# Interface mutations in a minibinder against an Acinetobacter antibiotic biosynthesis monooxygenase

Target monooxygenase: MYIVIFKATIRQLDSTYTEMAQKLRDKAIDQYHCVKFEACCENDFEIALSYWNSLEDIQRWQQDAEHLVAQHLGKEKWYQHFNIEICKIERTYSSTNRL

Starting minibinder (91 residues): SKQMKFLFELAGEFSEFSREYPNDPNIYEYAAALATAIALVESGLAELILDEDGNLLDIIFAPDSGRSKKEQKKITRLMKKLVRRIEEANQ

Predicted structure:
Amino acid sequence: MYIVIFKATIRQLDSTYTEMAQKLRDKAIDQYHCVKFEACCENDFEIALSYWNSLEDIQRWQQDAEHLVAQHLGKEKWYQHFNIEICKIERTYSSTNRL
Amino acid sequence: SKQMKFLFELAGEFSEFSREYPNDPNIYEYAAALATAIALVESGLAELILDEDGNLLDIIFAPDSGRSKKEQKKITRLMKKLVRRIEEANQ
């Protein structure tokens, strides 16, 4: 399983951000096989995590034209800086498993 | 607004277009132009001129939009081209 880690320092968000972020999140899950999406924001710092079974699905998602539009808006308006890391999950532990 | 609804609907149609025509050489330029139009219209720094059928006729940029006349022409050209390409693809 793979995780895409998005981190950003926020410059200015607006109603456009909220609407596009929701549409893109739904599209990633519904059309690109994104398994799960989680995000949080503290002050001016945002972290978004998306979970994927394949690098091919991530690649298809990165090439989505509406996603590209949002990335350009992020560069122009929403973010001072952002960073993306694509990682392979080697191991998972959960509190539901007791030894 | 009607203008923002047009732009967001166009972004969704652009997504469908790009999946059908992934090798179109202008995909990145269309994305940049559409993103710029969204940002400027949302901020009140540009206005779309639509006809009675909802077709894009022109984009009017405010004097303080931060875009040169050359950039304004390029954005307008790319936006009109994108709309035409999507209409052609749907026929």

The site on the target is mostly helical. Its nonpolar residues M20, A65, L68, V69 and L73 are accompanied by polar and charged ones, including D14, T16, K27, D64, H72, E76 and K77. The binder meets this surface with helix 1 (F8, F14, S15, R19), helix 2 (residues from Y28 to S43) and the loop residue R67.

All structures and effects on binding described here are computed predictions, not laboratory measurements. Each mutant is made from, and compared with, the current lead, which is initially the starting design.

## 1. Mutant S15A

S15A, in helix 1, is predicted to diminish binding and is not kept. The binder's serine hydrogen-bonds to target K27 and D64, whereas alanine only grazes these residues, A65 and E66. Losing the hydroxyl beside two charged partners probably explains the cost.

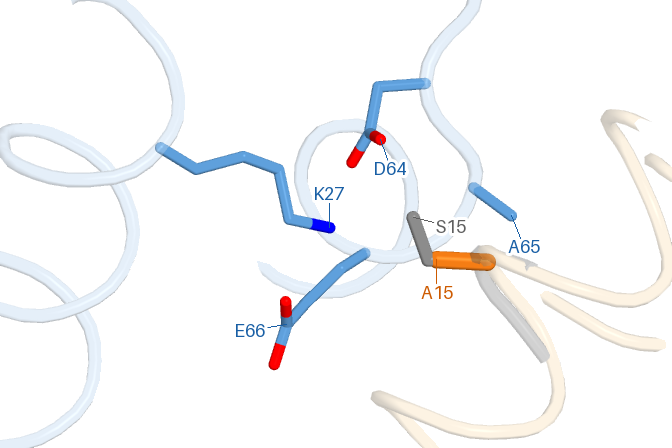
S15A beside target K27, D64, A65 and E66, with the old side chain in gray, the new one in orange and target residues in blue. Throughout, dashed lines are the polar contacts of just the one model drawn; the description keeps to bonds found in a majority of the models.

## 2. Mutant A32E

Predicted binding is essentially unchanged by A32E in helix 2, so alanine stays. Both side chains rest against target H72. Glutamate finds no salt-bridge partner, suggesting that its length and charge are accommodated but add little.

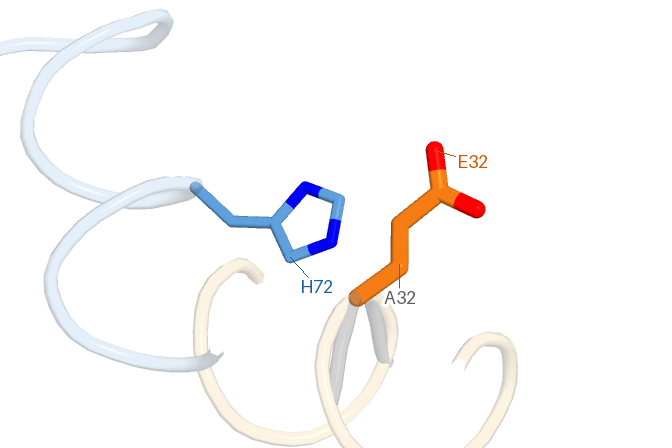
A32E next to target H72.

## 3. Mutant S43D

The helix 2 mutation S43D is predicted to boost binding greatly, and this mutant becomes the current lead. A hydrogen bond to target K77 becomes a salt bridge, while binder E42 loses its own bridge to that lysine. Position 43 may simply be the better place from which to offer K77 a negative charge.

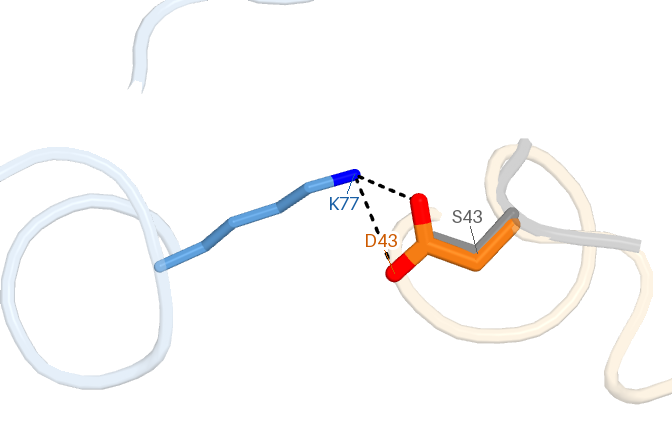
S43D with target K77.

## 4. Mutant F14L

F14L, in helix 1, has little effect on predicted binding and is not adopted. Phenylalanine lies against target A65 and V69, but the smaller leucine reaches only A65. Binder R19 also loses a hydrogen bond to target Q31. Neither lost contact appears essential.

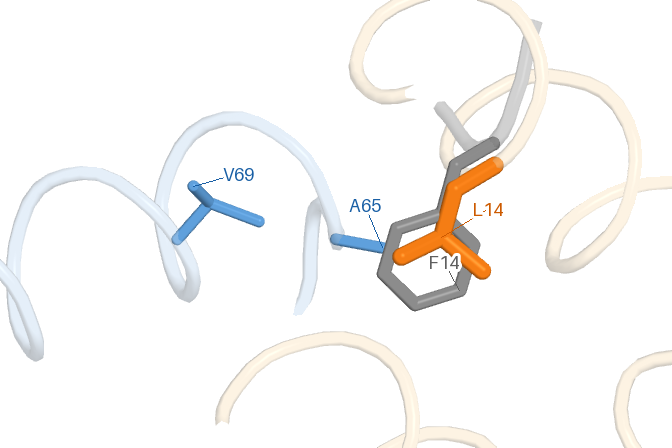
F14L beside target A65 and V69.

## 5. Mutant R67K

The loop mutation R67K leaves predicted binding about the same, and the current lead stands. Arginine forms a salt bridge with target E76, while lysine makes no consistent contact despite carrying the same charge. This bridge therefore seems to contribute little.

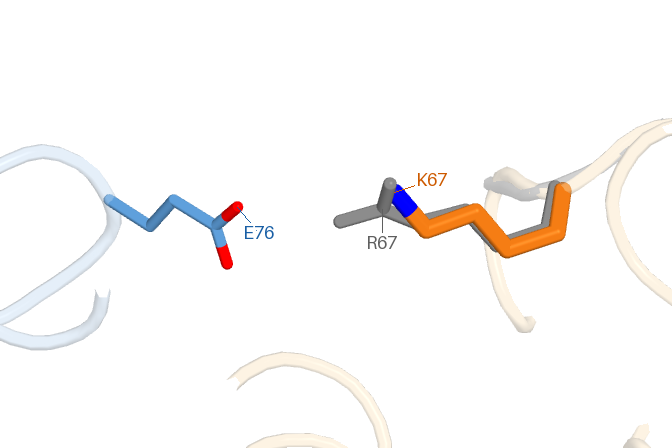
R67K and target E76.

## 6. Mutant A35I

A35I, in helix 2, is predicted to diminish binding severely and is discarded. Alanine fits against target V69, H72 and L73; with isoleucine, the binder cannot be placed reliably on the target. A bulky, β-branched side chain probably has no room where the helices approach so closely.

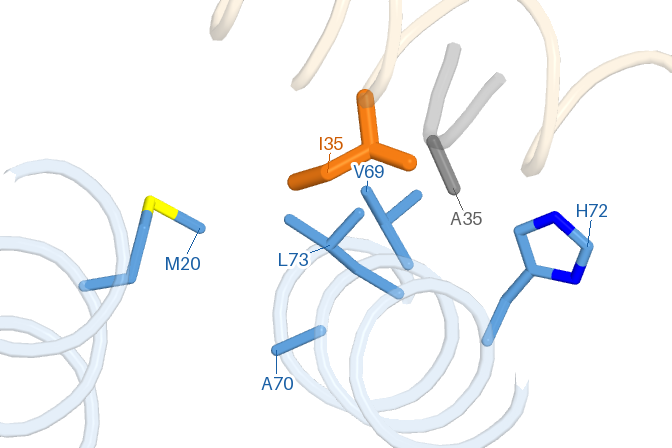
A35I among target M20, V69, A70, H72 and L73.

## 7. Mutant R19K

With R19K in helix 1, predicted binding holds steady, and arginine is retained. In the current lead it hydrogen-bonds to target Q31, and lysine does the same. Either long, basic donor appears adequate.

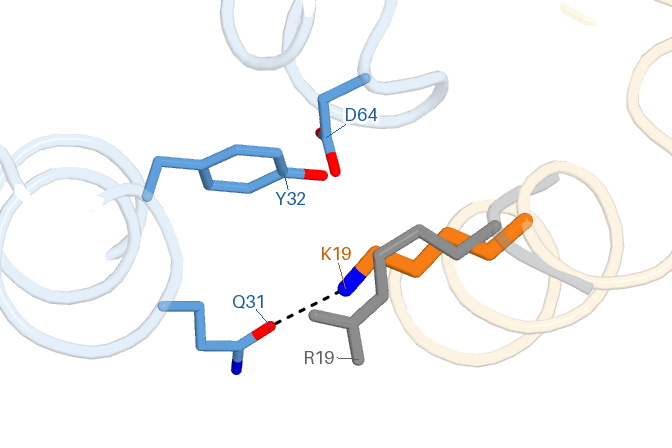
R19K near target Q31, Y32 and D64.

## 8. Mutant F8I/T36K/I38V

Together, F8I/T36K/I38V are predicted to diminish binding, and none is carried forward. In helix 1, F8 covers target T16, E19 and M20, whereas isoleucine touches only M20. In helix 2, K36 lies against target E76, which threonine only brushed, and V38 preserves the contact with target L73.

Elsewhere, binder A11 loses contact with target E66, and binder E42 gives up a hydrogen bond to target S15 while settling against target D14. Reduced nonpolar coverage is a plausible cause, but no single mutation can be blamed.

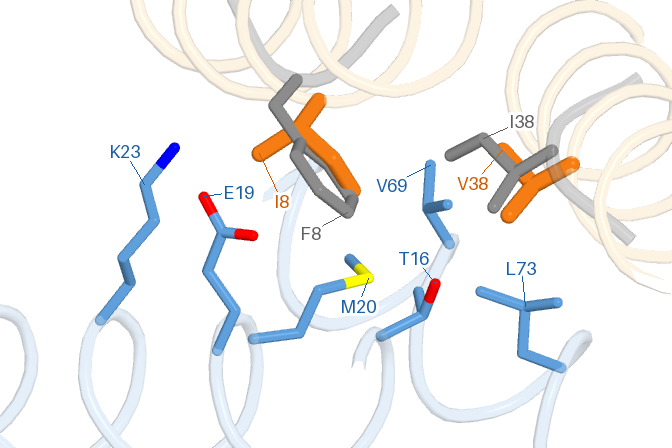
F8I and I38V with target T16, E19, M20, K23, V69 and L73.

## 9. Mutant A32G

A32G makes no appreciable difference to predicted binding and is not kept. Removing the methyl group nearly abolishes contact with target H72, while binder S18 gains contact with target A65. Taken with A32E, this suggests that the side chain at this helix 2 position matters little.

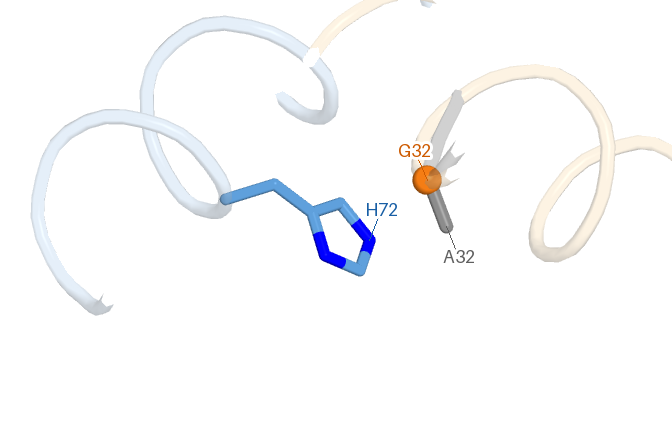
A32G next to target H72.

## 10. Mutant F8Y/F14L/D43E

Binding is predicted to diminish sharply with F8Y/F14L/D43E, so the current lead remains. Beforehand, binder F8 contacts target T16, E19 and M20, F14 contacts target A65 and V69, and D43 pairs with target K77. The mutant yields no dependable bound arrangement for comparison.

F14L alone was neutral, which points toward the added hydroxyl at position 8, the longer acid at position 43, or the combination. These possibilities cannot be separated.

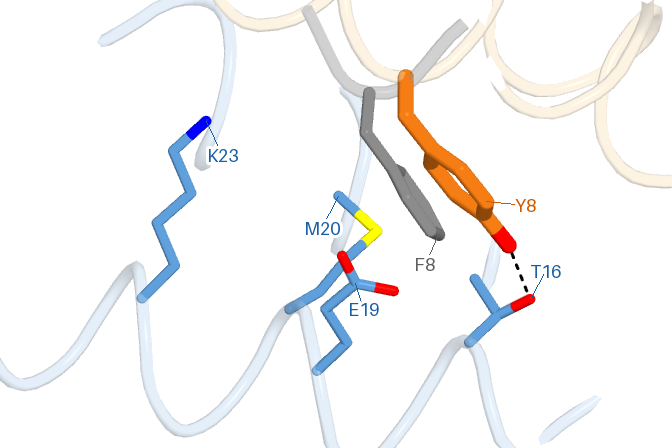
F8Y with target T16, E19, M20 and K23.

## 11. Mutant M4L/G12E/F14L

The helix 1 combination M4L/G12E/F14L is predicted to be roughly neutral and is not adopted. Position 4 loses a marginal contact with target T16. Where glycine only skimmed target E66, E12 forms a salt bridge with target K23 but sits near the like charge of E66, so attraction and repulsion may cancel. L14 again keeps target A65 and loses V69, while binder A11 and R19 lose their contacts with target E66 and Q31, respectively.

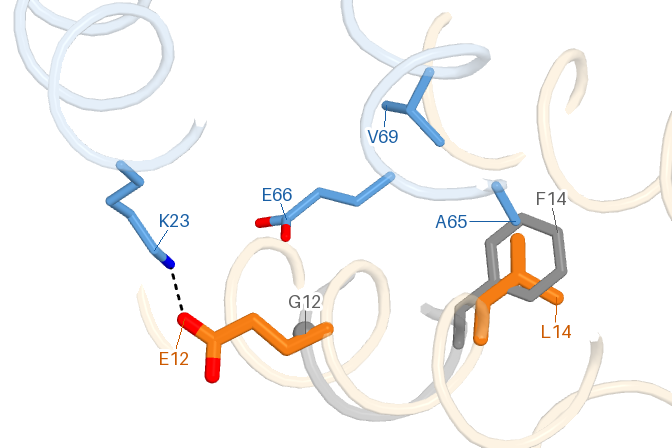
F14L and G12E with target K23, A65, E66 and V69.

## 12. Mutant E42D

E42D, in helix 2, is predicted to diminish binding greatly and is rejected. Glutamate hydrogen-bonds to target S15. The shorter aspartate exchanges that bond for a salt bridge with target K77 and remains near the negative charge of target D14. Binder A35 also loses contact with target L73. Glutamate's reach seems more valuable than another bridge to a lysine that binder D43 already engages.

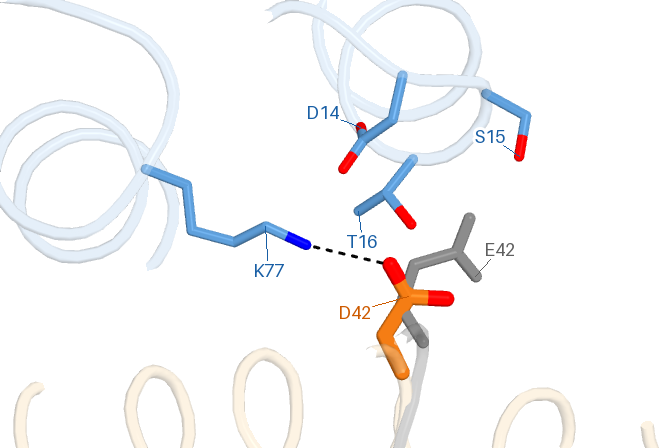
E42D among target D14, S15, T16 and K77.

## 13. Mutant L34I

Predicted binding diminishes with L34I in helix 2, and leucine stays. Both isomers contact target V69. Binder A31 gains contact with V69 too, while binder A11 loses target E66. Branching nearer the backbone may shift how the helices sit, although the contacts give no clear explanation.

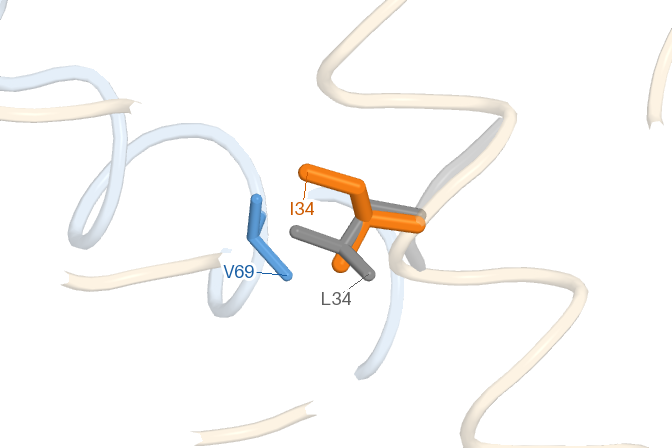
L34I beside target V69.

## 14. Mutant G12S

G12S, in helix 1, is predicted to boost binding and joins S43D in the current lead. Serine, like glycine, makes only glancing contact with target E66, but binder S18 now rests against target A65. The benefit may be indirect: replacing a flexible glycine could steady the helix without the charge that glutamate brought in mutant 11.

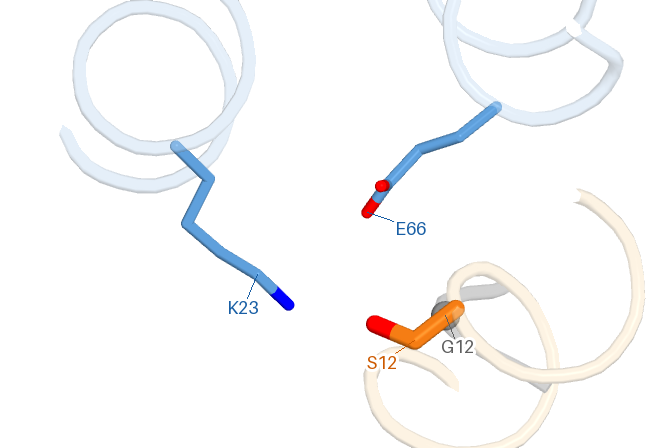
G12S near target K23 and E66.

## 15. Mutant S15A

Made in the lead that now carries G12S, S15A is again predicted to diminish binding and is dropped. The hydrogen bonds to target K27 and D64 disappear as before. Binder S18 also loses both its packing against target A65 and its hydrogen bond to that residue's backbone. The repeated result supports an anchoring role for the hydroxyl of binder S15.

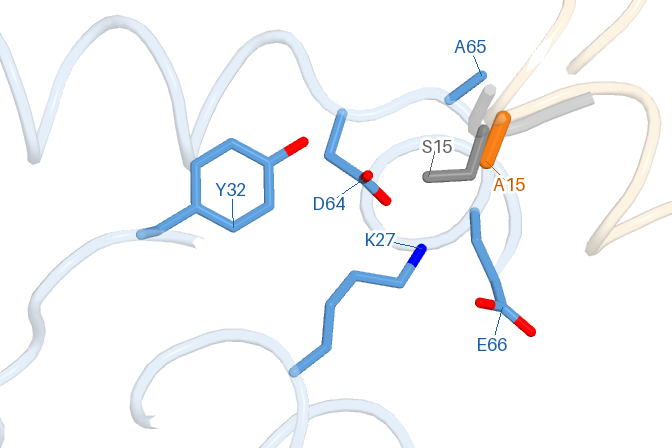
S15A with target K27, Y32, D64, A65 and E66.

## 16. Mutant F14L/Y28R/I38M

F14L/Y28R/I38M is predicted to boost binding, and all three mutations enter the current lead. In helix 2, M38 keeps isoleucine's contact with target L73 and extends to target M20, while R28 lies against target L68 as tyrosine did. In helix 1, L14 retains target A65 but not V69. Binder E42 gains a hydrogen bond to target T16, and binder S18 loses its packing and backbone hydrogen bond with target A65.

A flexible methionine spanning two nonpolar residues is a plausible source of the gain, given that F14L alone was neutral earlier. However, neither I38M nor Y28R is tested alone, so the credit belongs to the set.

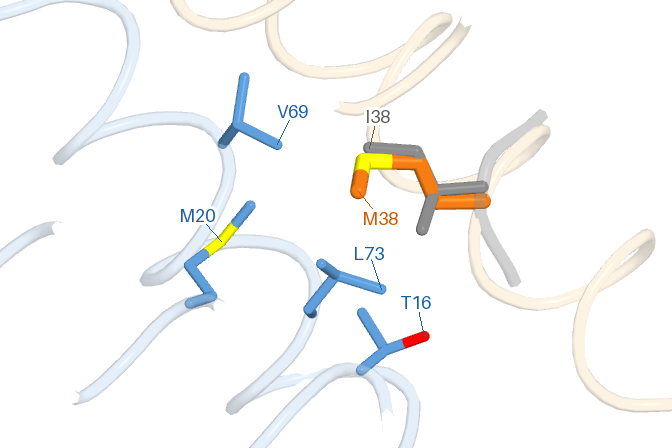
I38M among target T16, M20, V69 and L73.

## 17. Mutant R67K

In this background, R67K once more leaves predicted binding about level, and arginine stays. This time lysine preserves the salt bridge with target E76. The outcome is similar whether the bridge survives or, as in mutant 5, is lost, which suggests a minor role for this loop contact.

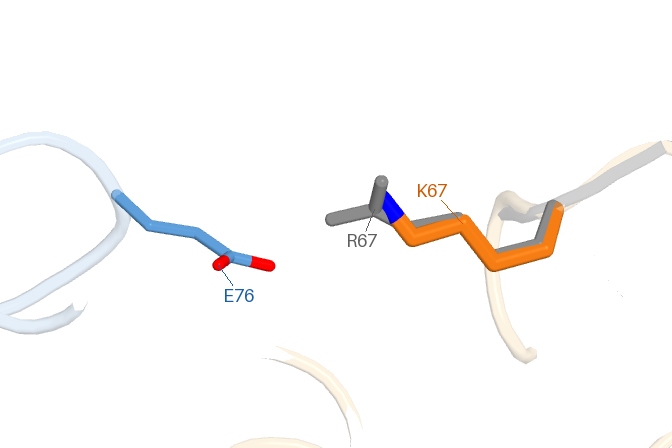
R67K beside target E76.

## Final design and what the target favors

The best design is mutant 16, which carries G12S/F14L/Y28R/I38M/S43D relative to the start. It is predicted to bind far better than the starting design, and its interface is modelled with confidence.

Final sequence: SKQMKFLFELASELSEFSREYPNDPNIREYAAALATAMALVEDGLAELILDEDGNLLDIIFAPDSGRSKKEQKKITRLMKKLVRRIEEANQ

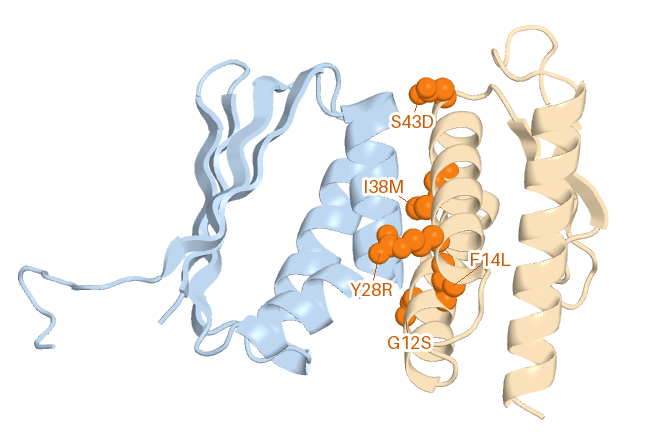
The final complex, with the target in pale blue, the binder in pale orange and side chains that differ from the start as orange spheres.

The predictions favor a closely fitted nonpolar center. On helix 2, this means a small alanine at position 35 against target V69, H72 and L73, and leucine at 34 against V69. Phenylalanine at 8 covers target T16, E19 and M20, and methionine at 38 spans target M20 and L73, although the evidence for both comes only from combined mutations.

Around this center, the predictions favor precisely placed polar groups: serine at binder position 15 for target K27 and D64, glutamate at 42 for target S15 and T16, and aspartate at 43 for target K77. Serine is also preferred to glycine at 12. Binder positions 14, 19, 32 and 67 tolerate the substitutions tried.

The changes to avoid, by the same predictions, are added bulk at binder position 35, β-branching at 34, a shorter acid at 42 and loss of the hydroxyl at 15. A new salt bridge is not enough in itself, since its value appears to depend on the neighboring charges and on the contacts given up to form it.